Mutating a minibinder against the putative damage-inducible protein DinB

The target is the putative damage-inducible protein DinB from Pseudomonadota.

Target sequence: MSFTPAFAHLAADNQWMNRKLYNAAAVLPDEALMQHRGAFFGSLFGTLSHLVVADTLWLQRLAQHPPGFATLQAVAALPQPTALDQLPCTTLAELTDLRALLDDTLTQFCAALQPAQLAEPFDYASTKGVRSRKLLGEVLQHIFNHQTHHRGQASTLFSQMGIDIGATDLLLLLPNVA

Starting binder sequence: MPTRAEREAQRELIELAAREIRFVRRNPGGATPAQKREIARIIREIRELARDGTPAAFRRIQYLLNALQL

The predicted pose of the binder on its target:
């Protein structure tokens, strides 16, 4: 399977879905955003923040992979997250700006990636210093799968509030072929 | 009281924790002394929570495994 269409589609879907989630969040009062609702990361804001934390860390790690990626440098320059439940900022407006930067970066990164790079061993260290070596393409799969998982948690919270965020299927972005 | 499905999920979580603990111990990378102490603390907490066995303890184990891998 060609890498470029698959991950390019996942990056576009991620950006499209995040726009929907953040637009829905923007009409909520801060109290509703911050209310603990029993989700794994507690609140809607906590869930969205965790996605920003995880994506920031993974893109910063990828930025260290030889020979480097020009598309990742803006994210590489961000403060490095140190905890999975860290709040990278205190307002939805700031979180929206970070999310947009991450989504633009993922889209550009996936568009620039070469198929052979998917099979490259990728070395990284956890925030605890534990070293791992995985295939780069499998890490990308994890990043998008993780995004979908937590976006599903967020969309459930919106549904419980009676908020319809609209269409969420990747299938809607996939072109028909001859 | 935990359901059958909850008990099975708890068993899986303990097995996953044991696997991750073994991986961390075999891969001593460039962790600083402070990072090594924090890893050791997390591992001890996971083991204590596994003996506790409550649903709250297992949710905490899952959080700690994610934090260890972060």
């Amino acid at each position: 399977m060609s890498f470029t269409p698959a991950f390019a589609h996942l990056a576009a879907d991620n950006q499209w879905m995040n726009r929907k989630l953040y637009n829905a969040a923007a009409v909520l009062p801060d109290e509703a955003l911050m209310q603990h609702r029993g989700a794994f990361f507690g609140s809607l804001f906590g869930t969205l923040s965790h996605l920003v934390v995880a994506d920031t860390l993974w893109l910063q790690r990828l930025a260290q992979h030889p020979p480097g990626f020009a598309t990742l440098q803006a994210v590489a320059a961000l403060p490095q997250p140190t905890a999975l439940d860290q709040l990278p900022c205190t307002t939805l407006a700031e979180l929206t700006d970070l999310r947009a930067l991450l989504d633009d970066t993922l889209t550009q990164f996936c568009a620039a990636l070469q198929p052979a790079q998917l099979a490259e061993p990728f070395d990284y260290a956890s925030t605890k210093g534990v070293r791992s070596r995985k295939l780069l393409g499998e890490v990308l799969q994890h990043i998008f799968n993780h995004q979908t998982h937590h976006r599903g948690q967020a969309s459930t919270l919106f549904s419980q509030m009676g908020i319809d965020i609209g269409a969420t299927d990747l299938l809607l972005l996939l072109p028909n072929v001859a | 009281m935990p359901t059958r499905a909850e008990r099975e999920a708890q068993r899986e979580l303990i097995e996953l924790a044991a696997r991750e603990i073994r991986f961390v111990r075999r891969n001593p990378g460039g962790a600083t002394p402070a990072q090594k102490r924090e890893i050791a603390r997390i591992i001890r907490e996971i083991r204590e929570l596994a003996r506790d066995g409550t649903p709250a303890a297992f949710r905490r184990i899952q959080y700690l495994l994610n934090a260890l891998q972060l």

Every structure and binding outcome here comes from computation rather than experiment.

The first step mutates binder Tyr63 to Asn. As long as this mutation is included, the binder is predicted to underperform the parent sequence, here the starting design. From helix 3, Tyr63 packs against target Phe40, Leu84 and Asp85 and hydrogen bonds to Asp85. The variant has no reliable pose, but Asn is probably too small and polar to cover this largely greasy patch.

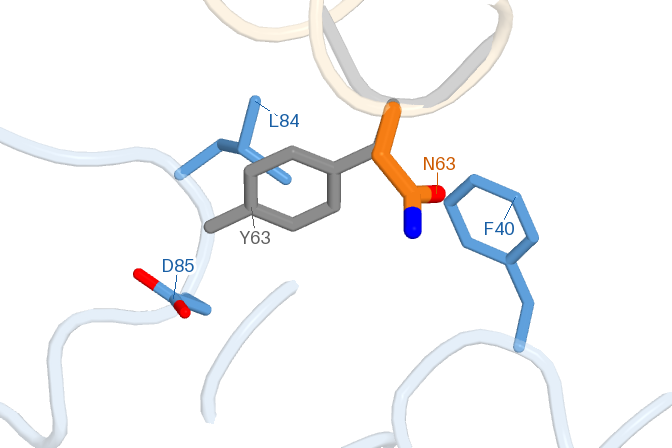
Tyr63 to Asn is overlaid on the parent pose near target Phe40, Leu84 and Asp85, with the old side chain gray, the new one orange and target residues blue. In every panel, a dashed line is a polar contact in that particular model; the text follows the consensus of the predictions, so the two can differ.

The next step pairs Tyr63 to Trp with Asn66 to Ile. For this pair, the model expects binding to fall. Asn66 sits on helix 3 and only grazes target Phe40 and Leu84. The variant cannot be placed with confidence, and this step alone cannot tell us which mutation is responsible.

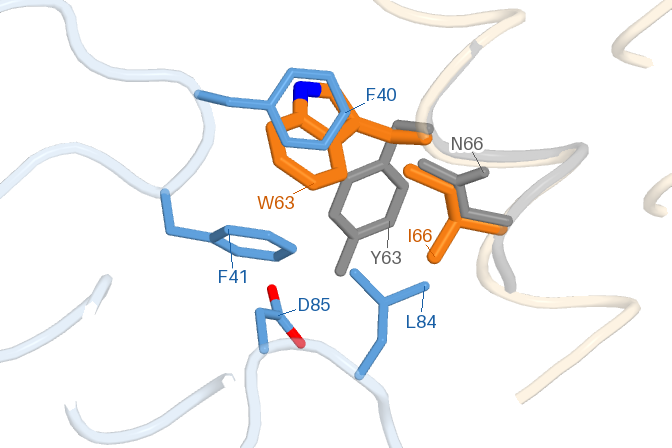
Tyr63 to Trp and Asn66 to Ile are overlaid on the parent pose near target Phe40, Phe41, Leu84 and Asp85.

On helix 1, Phe23 changes to Trp. The predicted outcome is no real change in binding. Phe23 packs on target Val130, whereas Trp packs on target Arg131 and hydrogen bonds to its backbone. Elsewhere, binder Glu38 gains a salt bridge to target Lys128 while binder Gln35 loses a hydrogen bond to target Thr127. Such trades may cancel, and Phe stays.

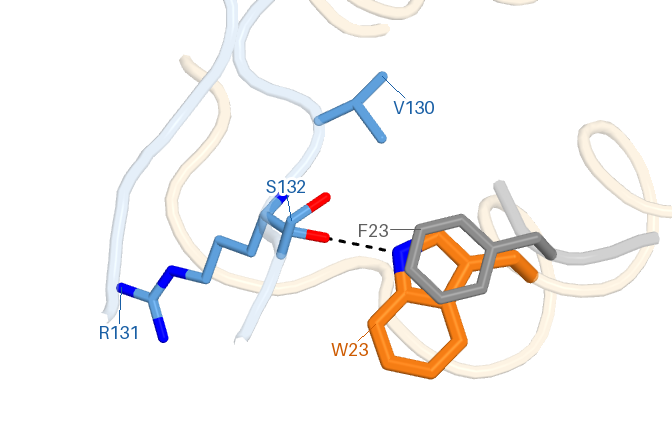
Phe23 to Trp is shown beside target Val130, Arg131 and Ser132.

Now Tyr63 changes to Trp on its own. With this mutation included, the binder is expected to outbind the parent sequence. Trp gives up the hydrogen bond to target Asp85, but still packs on Phe40, Leu84 and Asp85 and also reaches Phe41. Broad aromatic coverage seems to matter more here than the hydroxyl does. Trp63 joins the parent sequence, and its result points to Ile66 as the problem in the earlier pair.

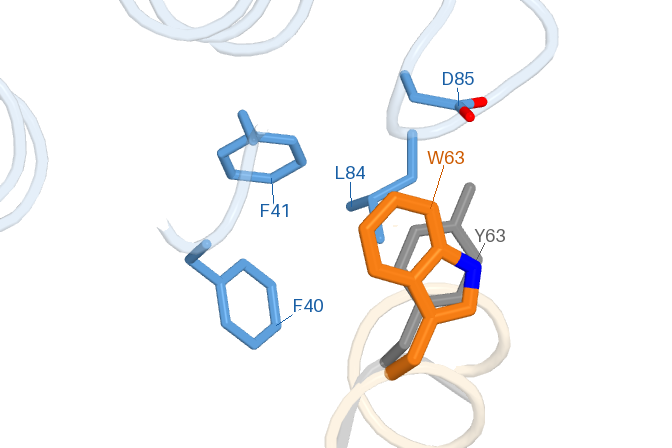
Tyr63 to Trp is shown against target Phe40, Phe41, Leu84 and Asp85.

The following step combines Pro28 to His, Ile39 to Tyr and Leu70 to Met. For these mutations, the model expects binding to hold. Loop position 28 makes no lasting contact either way. On helix 2, Ile39 packs on target Lys128, which Tyr only brushes. At the binder's C-terminus, Met keeps Leu's packing on target Leu57, Ala83 and Leu84, trading that on Thr127 for Pro81 and Thr82. Backbone hydrogen bonds to target Arg61 and Thr127 persist. Gains may offset losses, and none of the mutations is kept.

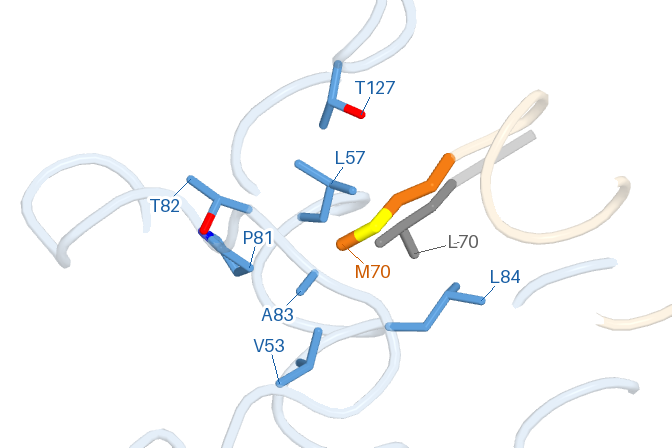
Leu70 to Met is shown among target Leu57, Pro81, Thr82, Ala83, Leu84 and Thr127.

Back on helix 3, Asn66 changes to Asp and Ala67 to Glu. The computed outcome is a gain in binding. The contacts do not explain it: position 66 packs on target Leu84 before and after, and position 67 still only skims target Leu84, Thr127 and Lys128. Added negative charge may complement that lysine, though neither mutation can be credited alone. Both enter the parent sequence.

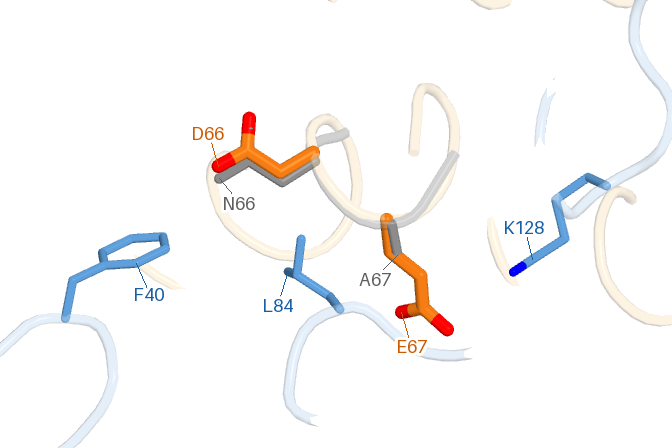
Asn66 to Asp and Ala67 to Glu are shown near target Phe40, Leu84 and Lys128.

Next, Val24 on helix 1 changes to Ala. As long as Ala24 is included, the binder is predicted to track the parent sequence closely. Both residues pack on target Val130, and binder Ile39 now joins in, so the branched side chain appears dispensable. The parent sequence is unchanged.

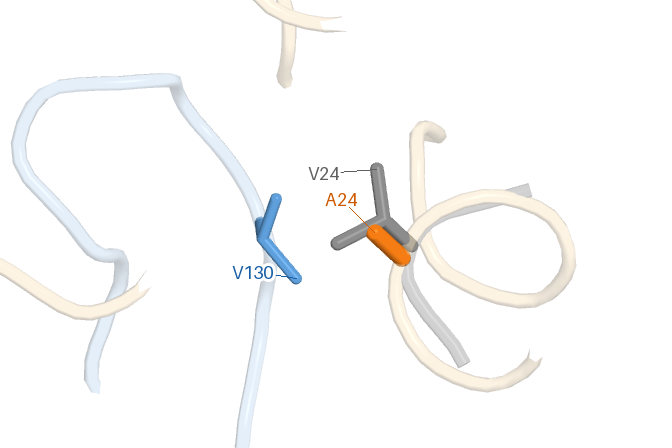
Val24 to Ala is shown beside target Val130.

Near the N-terminus, Pro2 changes to Leu. For this mutation, the model expects binding to stay level. Neither residue makes lasting contact with the target, so the added hydrophobic surface has no partner. Pro stays.

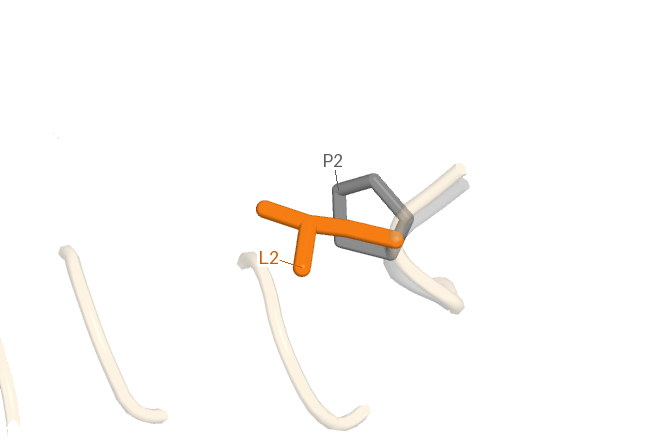
Pro2 to Leu is shown with no target residue close enough to draw.

Another step pairs Phe23 to His with Glu38 to Val. The predicted outcome is a large loss of binding. In the parent sequence, Phe23 packs on target Val130 and Ser132, and Glu38 on helix 2 lies against target Lys128. No dependable pose emerges. A smaller, more polar ring could weaken the first contact, and Val removes the charge beside the lysine, so either may contribute.

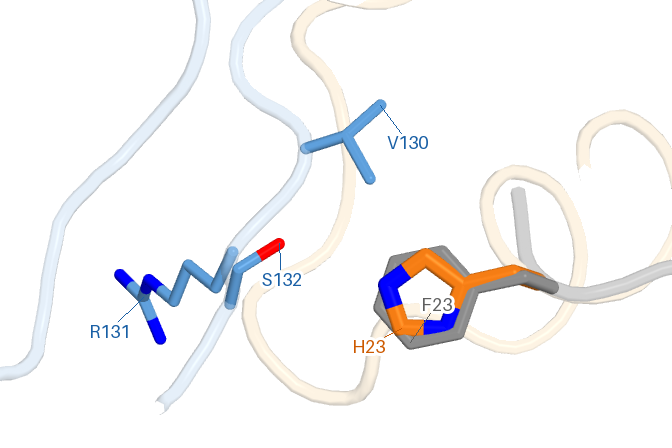
Phe23 to His is overlaid on the parent pose near target Val130, Arg131 and Ser132.

On helix 3, Leu68 changes to Tyr. With Tyr68 included, the binder is predicted to fall far short of the parent sequence. Leu68 has only glancing contact with target Ser126 and Lys128, and the variant's pose is uncertain. Such light contact does not explain the loss, though the rigid ring may crowd the interface or disturb the binder's own packing.

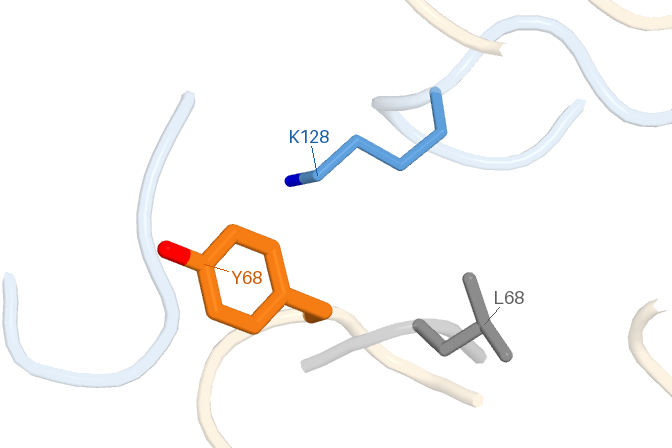
Leu68 to Tyr is overlaid on the parent pose near target Lys128.

The next step combines Glu38 to His, Ile42 to Leu and Glu67 to Met. For this set, the model expects binding to fall sharply. Glu38 packs on target Lys128, while Ile42 on helix 2 and Glu67 lightly touch it. The variant has no trustworthy pose. Removing two acids around one lysine is a plausible cause, although the change at 42 cannot be excluded.

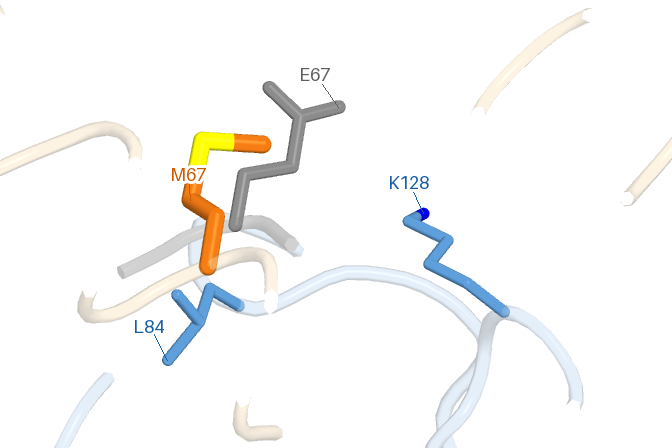
Glu67 to Met is shown near target Leu84 and Lys128.

Along helix 3, Asp66 changes to Glu, Glu67 to Gln and Leu68 to Lys. The computed outcome is a large loss of binding, again without a reliable pose. Asp66 packs on target Leu84, and the other two residues border target Lys128. Losing an acid and adding a base there could repel the lysine, but the longer side chain at 66 or the loss of Leu68 may also matter.

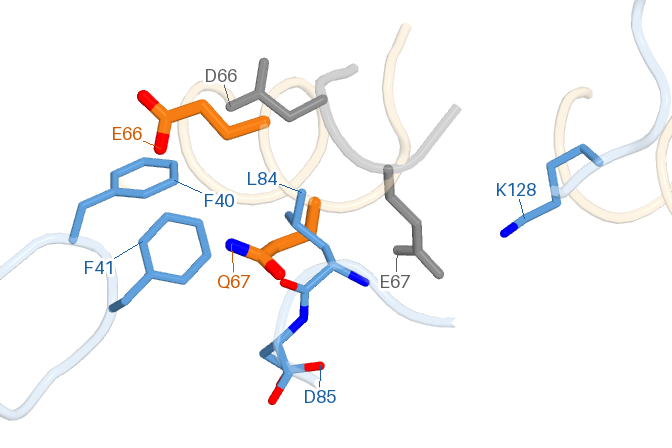
Asp66 to Glu and Glu67 to Gln are overlaid on the parent pose near target Phe40, Phe41, Leu84, Asp85 and Lys128.

Now Val24 changes to Ala, Thr32 to Ser and Gln69 to Phe. As long as these mutations are included, the binder is predicted to outbind the parent sequence by a wide margin. Gln69 on helix 3 only grazes target Ser126, whereas Phe packs on target Val130, a good match of nonpolar surfaces. Ala24 now just brushes target Val130 and Arg131, and loop position 32 stays out of steady contact.

The rest of helix 1 changes partners too. Binder Ile21 packs on target Val130, binder Phe23 leaves it and picks up target Arg133, and binder Glu20 forms a salt bridge with target Lys134. On helix 2, Gln35 loses its hydrogen bond to target Thr127. Since Ala24 alone made little difference, Phe69 is the likeliest driver, but it is not tested in isolation. All three mutations carry forward.

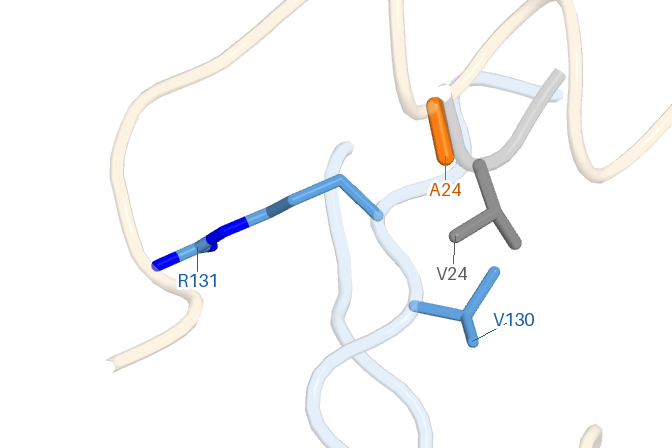
Val24 to Ala is shown near target Val130 and Arg131, with the old binder overlaid on the new pose.

The following step combines Ala5 to Gly, Gln35 to Gly and Glu38 to Asp. For these mutations, the model expects binding to fall. Position 5 on helix 1 has no lasting target contact. Gln35 packs on target Lys128, which Gly scarcely reaches, while Asp38 preserves the salt bridge to that lysine. The new contacts of binder Glu20, Ile21 and Phe23 disappear. Glycine tends to destabilize helices, which may add to the cost.

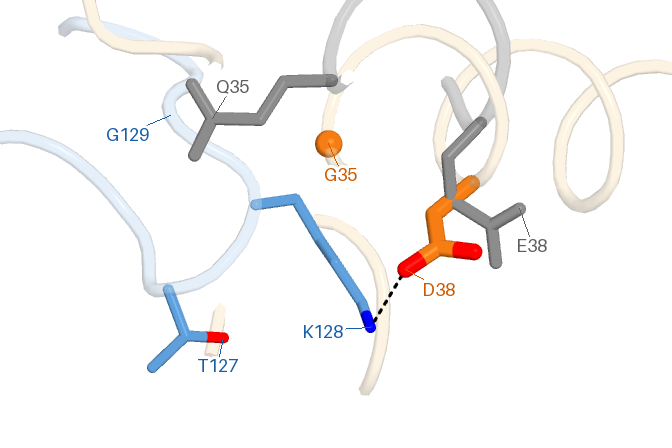
Gln35 to Gly and Glu38 to Asp are shown beside target Thr127, Lys128 and Gly129.

On helix 2, Ala34 changes to Lys. The predicted outcome is no real change in binding. Neither side chain steadily touches the target, which probably explains why a positive charge is tolerated here. Ala stays.

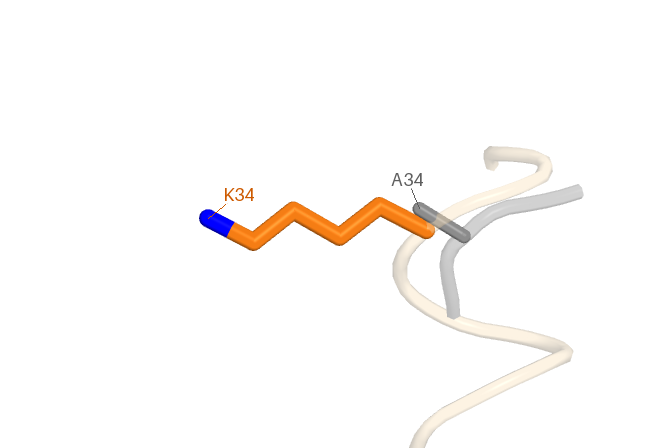
Ala34 to Lys is shown with no target residue close enough to draw.

Next, Ala5 changes to Gly and Gln35 to Gly, with Glu38 left in place. With this pair included, the binder is expected to underperform the parent sequence. Position 35 again loses its packing on target Lys128, as does binder Ile42, and binder Glu67 comes off target Leu84. The glycines thus suffice for a predicted loss without Asp38. Gly35 is the stronger suspect because it lies at the interface.

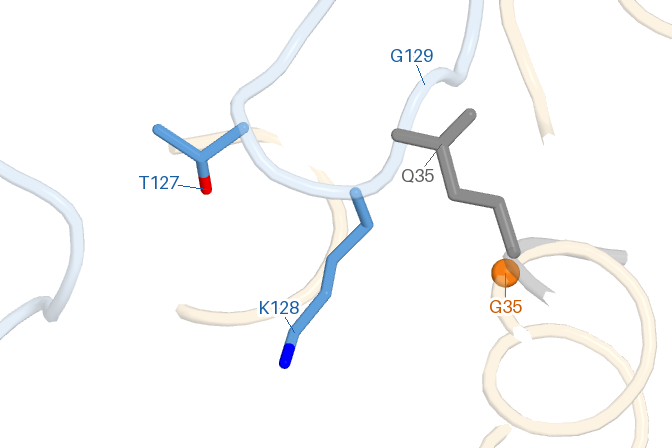
Gln35 to Gly is shown beside target Thr127, Lys128 and Gly129.

On helix 3, Gln62 changes to Ala. For this mutation, the model expects binding to hold. Both residues only skim target Phe40, so the longer side chain seems to contribute little. Gln stays.

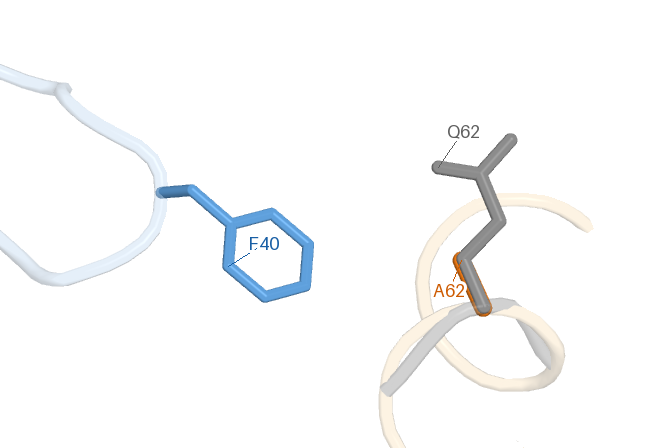
Gln62 to Ala is shown beside target Phe40.

The best design overall carries Val24 to Ala, Thr32 to Ser, Tyr63 to Trp, Asn66 to Asp, Ala67 to Glu and Gln69 to Phe. It is predicted to bind far better than the start, with a confidently modelled interface.

Final binder sequence: MPTRAEREAQRELIELAAREIRFARRNPGGASPAQKREIARIIREIRELARDGTPAAFRRIQWLLDELFL

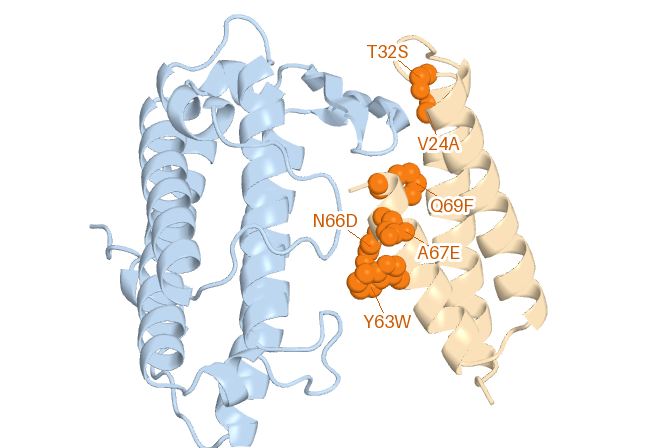
The final complex is shown with the target pale blue, the binder pale orange and the side chains that differ from the start as orange spheres.

For this target, the predictions favor a large aromatic at binder position 63, with Trp covering target Phe40, Phe41 and Leu84. They favor nonpolar packing on target Val130, supplied by binder Phe69 together with Ile21, Ile39 and Leu68. Binder Leu70 rests against target Leu57, Ala83 and Leu84, while its backbone hydrogen bonds to target Arg61 and Thr127.

Around target Lys128, the favored design offers an acid at binder position 38 and packing from Gln35, Ile39 and Ile42. It also keeps the acidic pair Asp66 and Glu67, with binder Glu20 pairing with target Lys134 and binder Phe23 lying on target Ser132 and Arg133. The predictions argue against Asn at 63, Ile at 66 beside Trp63, and Tyr at 68. They also disfavor combinations that put glycine into the helices or strip negative charge from around target Lys128.